Designing a minibinder against a GyrI-like domain-containing protein

The target is a GyrI-like domain-containing protein from the Terrabacteria group.

Target sequence: MEFGEANVEVKSIPEMYVAYLRHIGPYAGDTALFARLFGQLFSWAGPRGLLGPDTKVVSIYQDDPGITDEERLRVDAAITVPVGTPAEGEIGTRTVPAGTYAVGHFEILPHQYSEIWQTMMGQWLPESGYQCSDGPCLEVYLNKAGDDPESTHIVELCIPVKPL

Starting binder sequence: LIYFLLLILQGDDEEILRTLAEFANSGDEELEKKAKRLMEALEQGDEEEFWKALDEFFEAYERYERRRRRRR

A model of the two together, with the target as the first chain:
């Protein structure tokens, strides 16, 4: 399997209201962690009637791992919910503001997430004429591509950007 | 498993059941049991049981994945 293909477009992403679970600490390659967080979110949201075909499923990366110590890294597993949905226990709610993002569309195998982030951050961004702006990075999960027997993941990586 | 959750959002019961059948044959007794319970809840249309079984399935998956990673 080759590297995933990148198609990067700078565009506005509208405001989202999300319910989320935060993990503080190492997360790279920890598929069990993400499964548990999103499973908890769905198990909470389902009985409350909060899930539908328009629900977005997103990881929100609050910190740059190149700057922030691994023990303090924050990632939020998040789903979009109706505005006004109350926070409950460990599940927070908040607005993710609208903003300008470099959005890379990738079709990958499950082990290639690190590669596509490196492509966006290490290859596309330095040559783009943009720099990172304030705000978290997003990883937006879309449906599987076609009927590929090894099931590829369609994912969009979103980096907040501003002109150099 | 995030993409399994996307199937739930779409309500694609056939694909949900197909995916769960793979875990029901995973070779891990706990994961198999939880996958079968979730399949049964879906087939019976028992919403309360479905969400409860989903939570337990993901707990079992987490334990299964951590066992696999420790072996490596």
């Amino acid at each position: 399997m080759e590297f995933g293909e990148a198609n990067v477009e700078v565009k506005s992403i509208p405001e989202m209201y999300v319910a989320y679970l935060r993990h503080i600490g190492p997360y790279a390659g920890d598929t069990a962690l993400f499964a548990r967080l999103f499973g908890q979110l769905f198990s909470w949201a389902g009985p409350r009637g909060l899930l539908g075909p328009d629900t977005k499923v997103v990881s929100i990366y609050q910190d740059d791992p190149g700057i922030t110590d691994e023990e303090r890294l924050r990632v939020d597993a998040a789903i979009t919910v109706p505005v006004g949905t109350p926070a409950e226990g460990e599940i927070g709610t908040r607005t993710v503001p609208a903003g300008t993002y470099a959005v890379g569309h990738f079709e990958i195998l499950p082990h290639q997430y690190s590669e596509i982030w490196q492509t966006m951050m290490g290859q596309w961004l330095p040559e783009s004429g943009y720099q990172c702006s304030d705000g978290p990075c997003l990883e937006v999960y879309l449906n599987k591509a076609g009927d590929d027997p090894e099931s590829t993941h369609i994912v969009e990586l979103c980096i907040p950007v501003k002109p150099l | 498993l995030i993409y399994f959750l996307l199937l739930i959002l779409q309500g694609d019961d056939e694909e949900i059941l197909r995916t769960l059948a793979e875990f029901a044959n995973s070779g891990d007794e706990e994961l198999e049991k939880k996958a079968k319970r979730l399949m049964e809840a879906l087939e019976q249309g028992d919403e309360e049981e479905f969400w409860k079984a989903l939570d337990e399935f993901f707990e079992a998956y987490e334990r299964y994945e951590r066992r696999r990673r420790r072996r490596r």

All structures and binding changes described here are computed predictions, not laboratory measurements.

Round 1. The substitutions are I2M/R69Q. Binder I2, in helix 1, rests against target F38 and Y141, while R69, in helix 4, hydrogen-bonds to the target's G29 backbone and forms a salt bridge with D30. The predicted verdict is destabilizing for binding, so the starting design remains the incumbent, the best so far. M2 keeps both aromatic partners, and Q69 trades the salt bridge for a hydrogen bond to target T31. Binder Y3 loses several contacts, suggesting that flexible methionine may unsettle its neighbor.

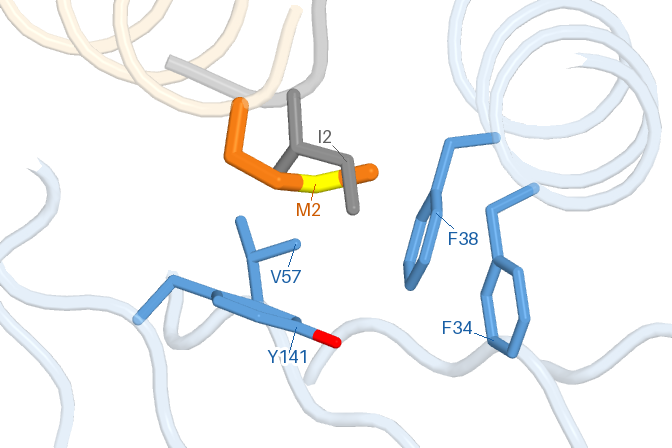
I2M beside target F34, F38, V57 and Y141, with the old side chain gray, the new one orange and target residues blue. Throughout, dashed lines are the polar contacts of just the one model drawn; the description keeps to bonds found in a majority of the models.

Round 2. Y3L/L6Q alters helix 1. Binder Y3 lies against target Y141, N143 and H153 and hydrogen-bonds to the backbone of L142 and I154; L6 touches target V57, Y141 and L142. I'd call the pair a predicted loser against the incumbent. L3 reaches only target N143 and S151, and Q6 exchanges its hydrophobic contacts for a touch on N143 and a hydrogen bond to the Y141 backbone. Losing either the tyrosine or the greasy leucine could explain the result.

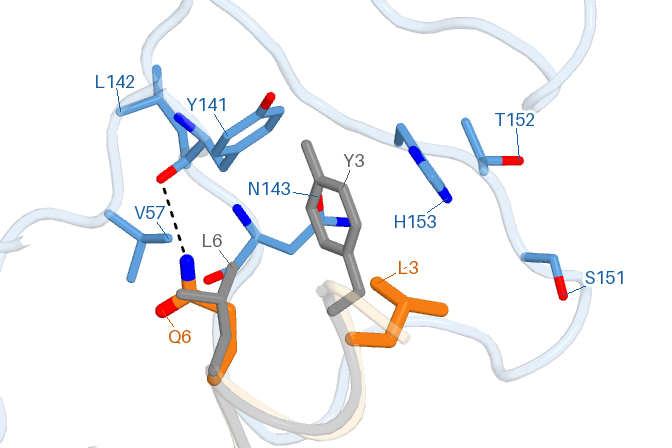
Y3L/L6Q with target V57, Y141, L142, N143 and H153.

Round 3. L9K/E65K introduces lysines in helices 1 and 4. Binder L9 sits among target F42, L51 and T55, and E65 touches target A32. Swapping them in is expected to give a weaker binder. K9 hydrogen-bonds to the backbone of target P53 and T55 but leaves L51, while K65 stays on A32. The salt bridges from binder D55 and E59 to target R36 vanish. The new bonds may not repay the cost of putting a charge in a hydrophobic site.

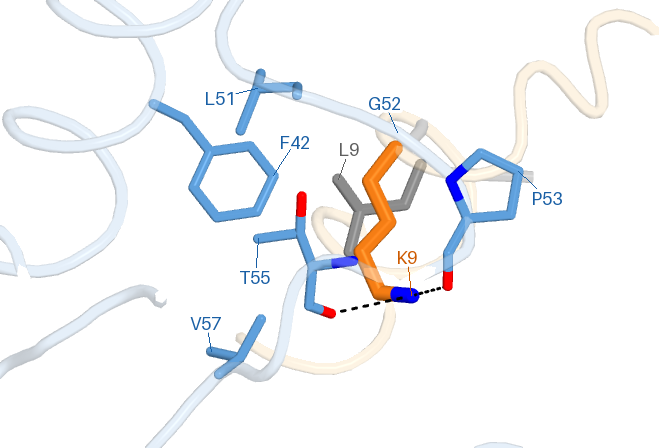
L9K with target F42, L51, P53, T55 and V57.

Round 4. F58S/E59D shortens neighboring side chains in helix 4. Binder F58 covers target A35 and G39, and E59 forms a salt bridge with target R36. When the pair is modeled, the complex is essentially unaffected, and the incumbent stays. S58 still touches G39, but D59 has no lasting partner. New contacts, from binder L1 to target A35 and binder L54 to target F42, may compensate.

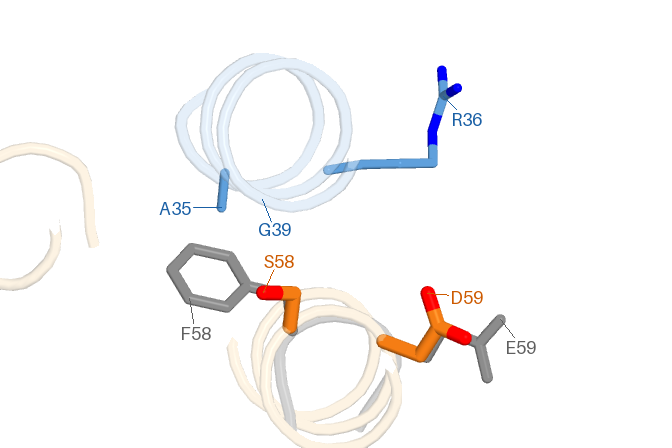
F58S/E59D with target A35, R36 and G39.

Round 5. In L5A/W51F, binder L5 of helix 1 contacts target F38 and F42, and binder W51 of helix 4 lies across target F42, G46, P47 and L51. In models of the complex, the variant binds far less favorably than the incumbent. The prediction settles on no reliable arrangement, so new contacts cannot be read. Both substitutions remove bulk around target F42, which plausibly undermines a central hydrophobic patch.

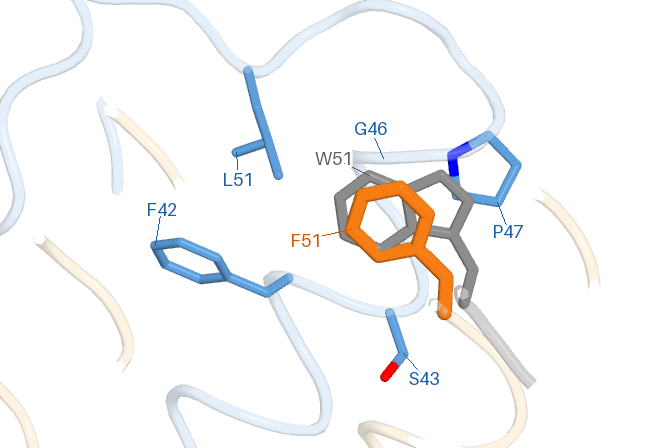
W51F with target F42, S43, G46, P47 and L51.

Round 6. I2M/R69K revisits binder I2, against target F38 and Y141, and R69, bonded to target G29 and D30. The computed verdict is destabilizing. M2 keeps its partners, and K69 only grazes target G29 and T31. As in round 1, binder Y3 loses target Y141 and its hydrogen bond to I154. That repetition casts suspicion on the shared methionine, though both rounds also remove the arginine.

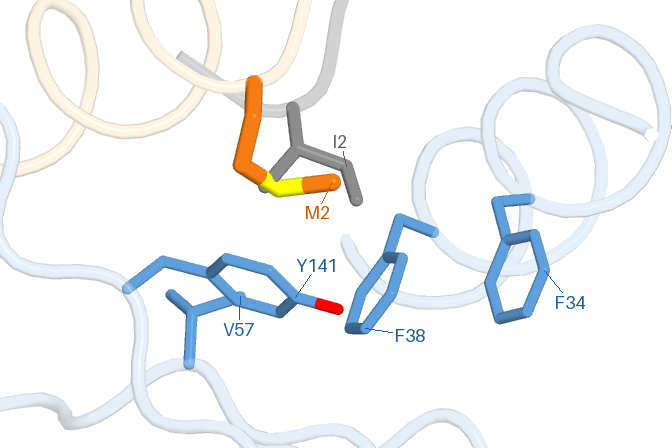
I2M with target F34, F38, V57 and Y141.

Round 7. E22R reverses a charge in binder helix 2, where E22 has no lasting contact with the target. I'd call it a predicted winner, and it becomes the incumbent. R22 brushes target D147, D148 and P149, while binder D55 and E59 lose their salt bridges to target R36. Such light contact explains little, but a positive charge probably suits this acidic loop better than a negative one.

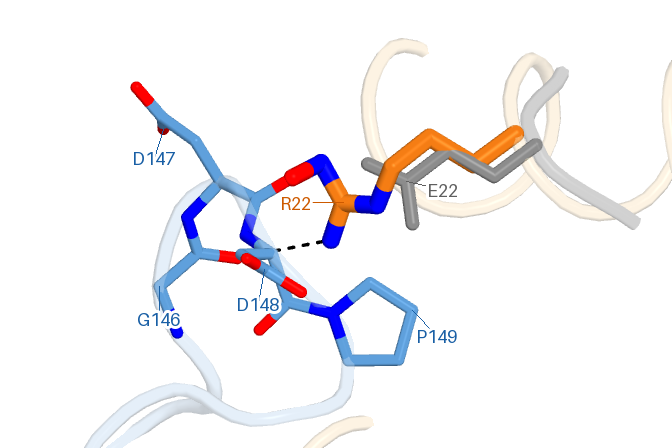
E22R with target G146, D147, D148 and P149.

Round 8. F23Y adds a hydroxyl to binder F23, a helix 2 residue with no regular target partner. Swapping it in is expected to leave an about equally good binder, and it is not kept. Y23 finds no partner either, which likely explains the indifference.

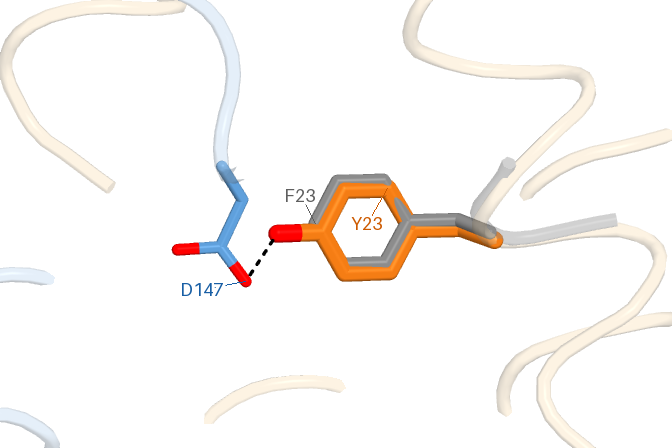
F23Y with target D147.

Round 9. L54F/E65R changes helix 4, where binder L54 lightly touches target F42 and S43, and E65 skims target T31 and A32. When the pair is modeled, the complex is destabilized. F54 meets F42 and S43 more fully, and R65 hydrogen-bonds to T31. However, binder Y3, D55 and Y61 lose hold of target Y141, S43 and A35, respectively. The local gains may come at the expense of fit elsewhere.

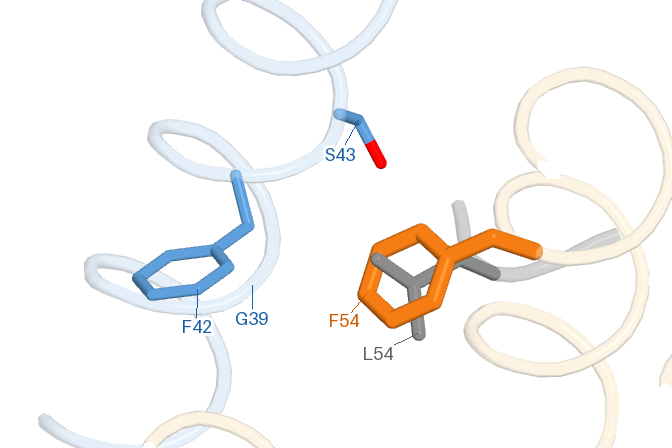
L54F with target G39, F42 and S43.

Round 10. L5S/E65L replaces binder L5, which rests on target F38 and F42, and E65, at the fringe of target T31 and A32. In the predicted complex, the variant binds far less favorably than the incumbent. L65 settles against T31 and A32, but S5 loses F38, and binder Y3 and L6 shed contacts with the target strand around Y141. Together with round 5, this suggests that position 5 needs hydrophobic bulk, although neither round changes it alone.

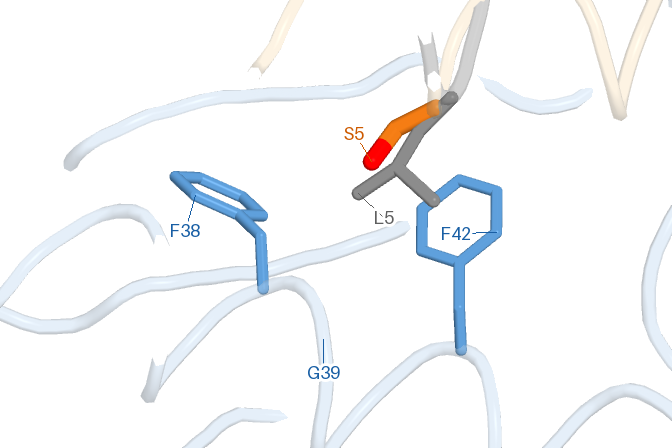
L5S with target F38, G39 and F42.

Round 11. Y3F/Q10H alters helix 1. Binder Y3 touches target Y141, N143, H153 and I154 and hydrogen-bonds to the I154 backbone; Q10 has no stable partner. The predicted verdict is destabilizing. F3 keeps most of the ring contacts but cannot make the hydrogen bond, and H10 only brushes target P53. The missing hydroxyl is the likeliest cause, though histidine may contribute.

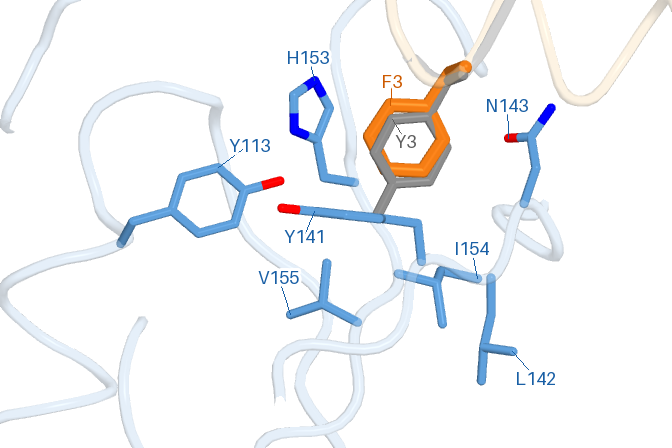
Y3F with target Y141, L142, N143, H153 and I154.

Round 12. In E15R/F58S, binder E15 of helix 2 sits near the like-charged target D147, and F58 covers target A35 and G39. I'd call the pair a predicted winner, and both substitutions join E22R in the incumbent. R15 lightly touches target K144, G146 and D147, and S58 hydrogen-bonds to target R36. Binder L1 and L54 gain target A35 and F42, as in round 4. Relief of charge repulsion is a plausible reason, but the serine may share the credit.

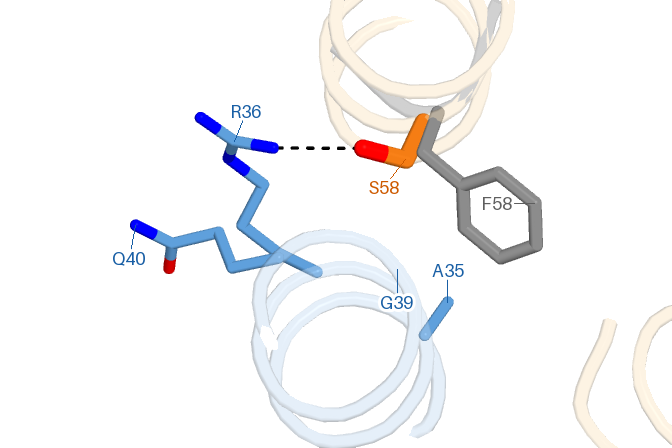
F58S with target A35, R36, G39 and Q40.

Round 13. L1M/L5F changes binder L1, just ahead of helix 1 and touching target A35, and L5, on target F38 and F42. Swapping them in is expected to give a stronger binder, and both are carried forward. M1 keeps A35, while F5 adds target G39 to its partners. Glycine leaves room on a helix surface, and the larger ring probably fills it between the target's phenylalanines. Methionine's share is not separable.

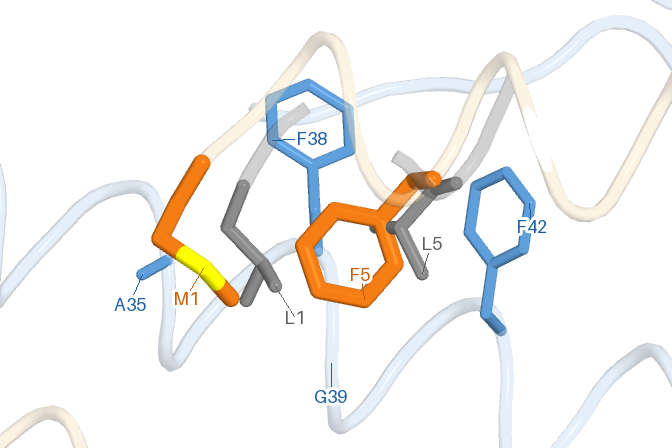
L1M/L5F with target A35, F38, G39 and F42.

Round 14. M1K/R22F replaces binder M1, on target A35, and R22, now grazing target E150. When the pair is modeled, the complex is strongly destabilized. K1 makes only glancing contact with target T31 and A35, F22 finds no partner, and binder Y3 loses its hydrogen bond to target I154. The variant gives up both a nonpolar contact and a positive charge near the acidic loop, and either may matter.

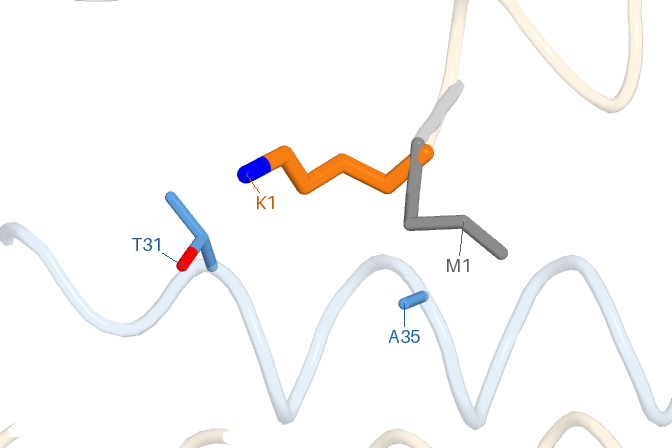
M1K with target T31 and A35.

Round 15. Y61R replaces a helix 4 tyrosine of the binder that leans on target A35. In models of the complex, the variant binds far less favorably than the incumbent. R61 holds no lasting contact, the binder shifts on the target, and binder D55 and S58 lose hydrogen bonds to target R36. This lone substitution suggests that the ring helps seat the binder, a larger role than its modest contact implies.

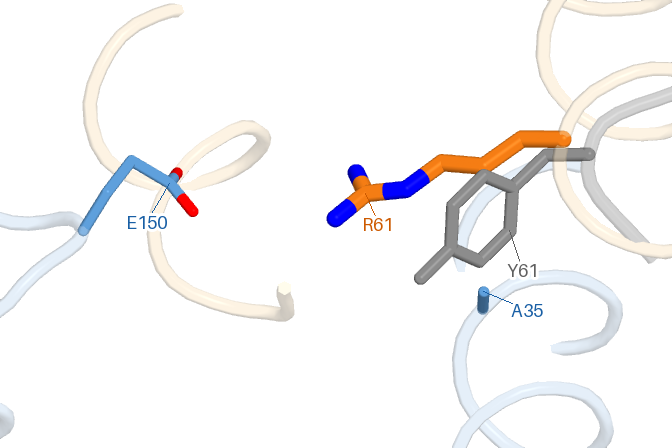
Y61R with target A35 and E150.

Round 16. In Q10E/W51Y, binder Q10 now hydrogen-bonds to target N143, and W51 spans target F42, G46, P47 and L51. The computed verdict is neutral, so the incumbent stands. E10 preserves the bond to N143. Y51 loses F42 but keeps the other partners and adds target S43, including a backbone hydrogen bond. Another large aromatic seems able to cover much of this surface.

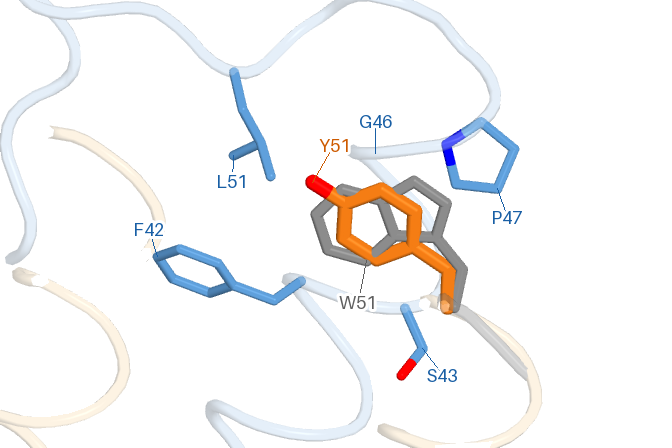
W51Y with target F42, S43, G46, P47 and L51.

Round 17. M1W/Y3V replaces binder M1, on target A35, and Y3, which touches target Y141, N143, P149, H153 and I154 and bonds to the L142 and I154 backbone. I'd call it a predicted loser by a wide margin. W1 retains A35, but V3 reaches only N143 and H153. Valine has neither the ring nor the hydroxyl, which probably accounts for much of the loss, though the bulky tryptophan is not cleared.

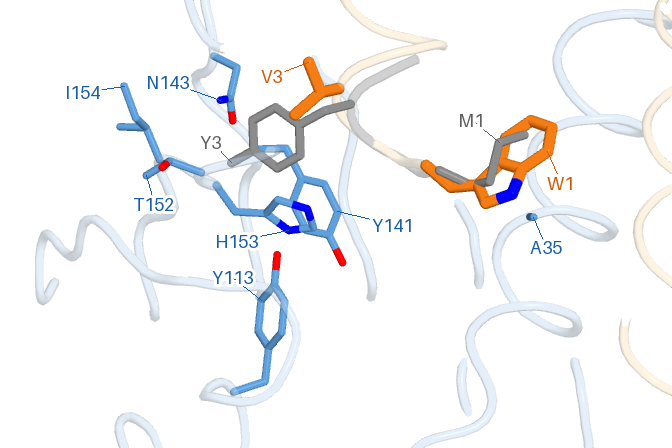
M1W/Y3V with target A35, Y141, N143, H153 and I154.

Round 18. R69N shortens binder R69, which bonds to the target's G29 backbone and pairs with D30. Swapping it in is expected to leave binding about the same, and the incumbent stays. N69 keeps neither interaction, so these peripheral bonds appear dispensable, perhaps because water competes for them. That points further toward I2M in rounds 1 and 6, though the background has changed.

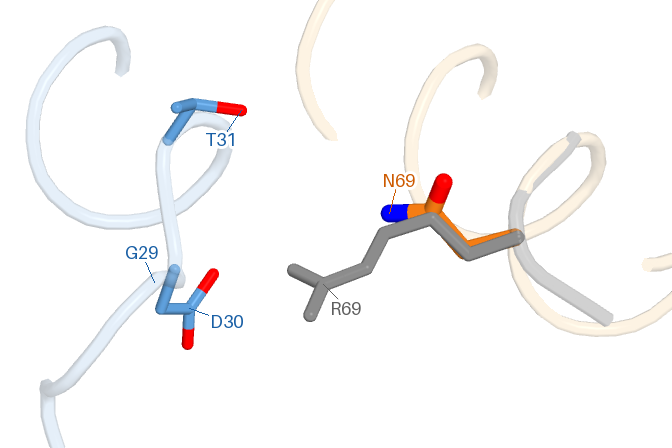
R69N with target G29, D30 and T31.

Round 19. L54F appears alone, replacing a binder leucine that now rests on target F42. When it is modeled, the complex is about as stable as before, and it is not kept. F54 adds target G39 and S43, while binder D55 loses its bonds to target R36 and E62 gains a salt bridge there. These exchanges may cancel. The loss in round 9 could therefore reflect E65R or the earlier background.

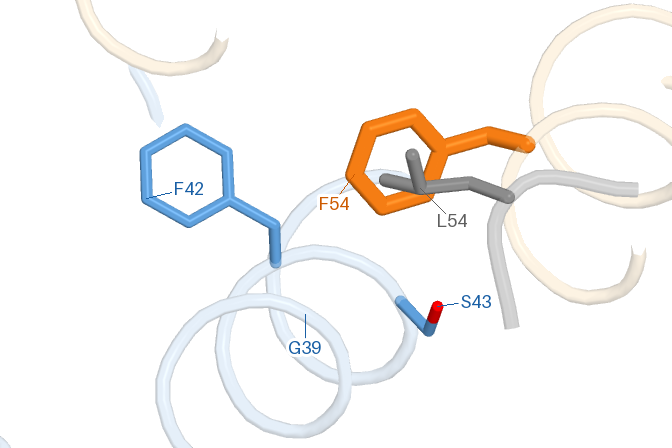
L54F with target G39, F42 and S43.

The best design is the incumbent from round 13, carrying L1M/L5F/E15R/E22R/F58S. It is predicted to bind far better than the start, with a confidently modeled interface.

Final binder sequence: MIYFFLLILQGDDERILRTLARFANSGDEELEKKAKRLMEALEQGDEEEFWKALDEFSEAYERYERRRRRRR

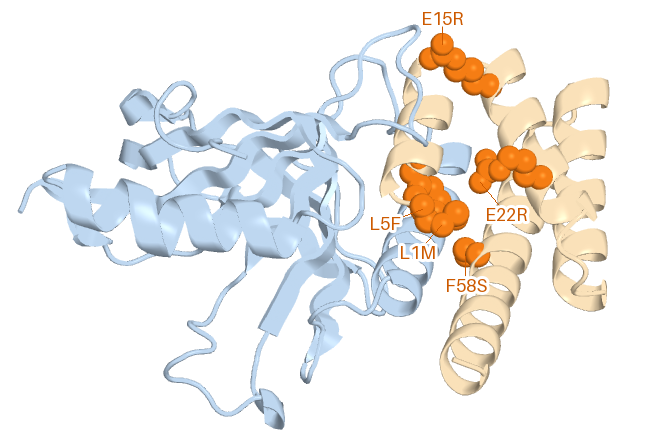
The whole final complex, with the target pale blue, the binder pale orange and side chains that differ from the start as orange spheres.

The predictions favor hydrophobic coverage of target F38, F42 and Y141 by binder helix 1: isoleucine at position 2, phenylalanine at 5, and leucines at 6 and 9. Tyrosine at binder position 3 supplies a ring and hydrogen bonds to the target backbone, and every variant lacking it fares worse. In binder helix 4, the models favor tryptophan or tyrosine at 51, over target G46 and P47, and tyrosine at 61, against target A35. Methionine suits binder position 1, and arginines at 15 and 22 suit the target's acidic loop around D147. Binder positions 23, 54 and 69 tolerate the single substitutions tried, and 58 can be a small serine.

The predictions argue against small side chains at binder position 5, polar or charged ones at 6 and 9, arginine at 61, and glutamates facing the acidic loop. Much of this evidence comes from paired substitutions, so Y61R and E22R provide the firmest individual lessons.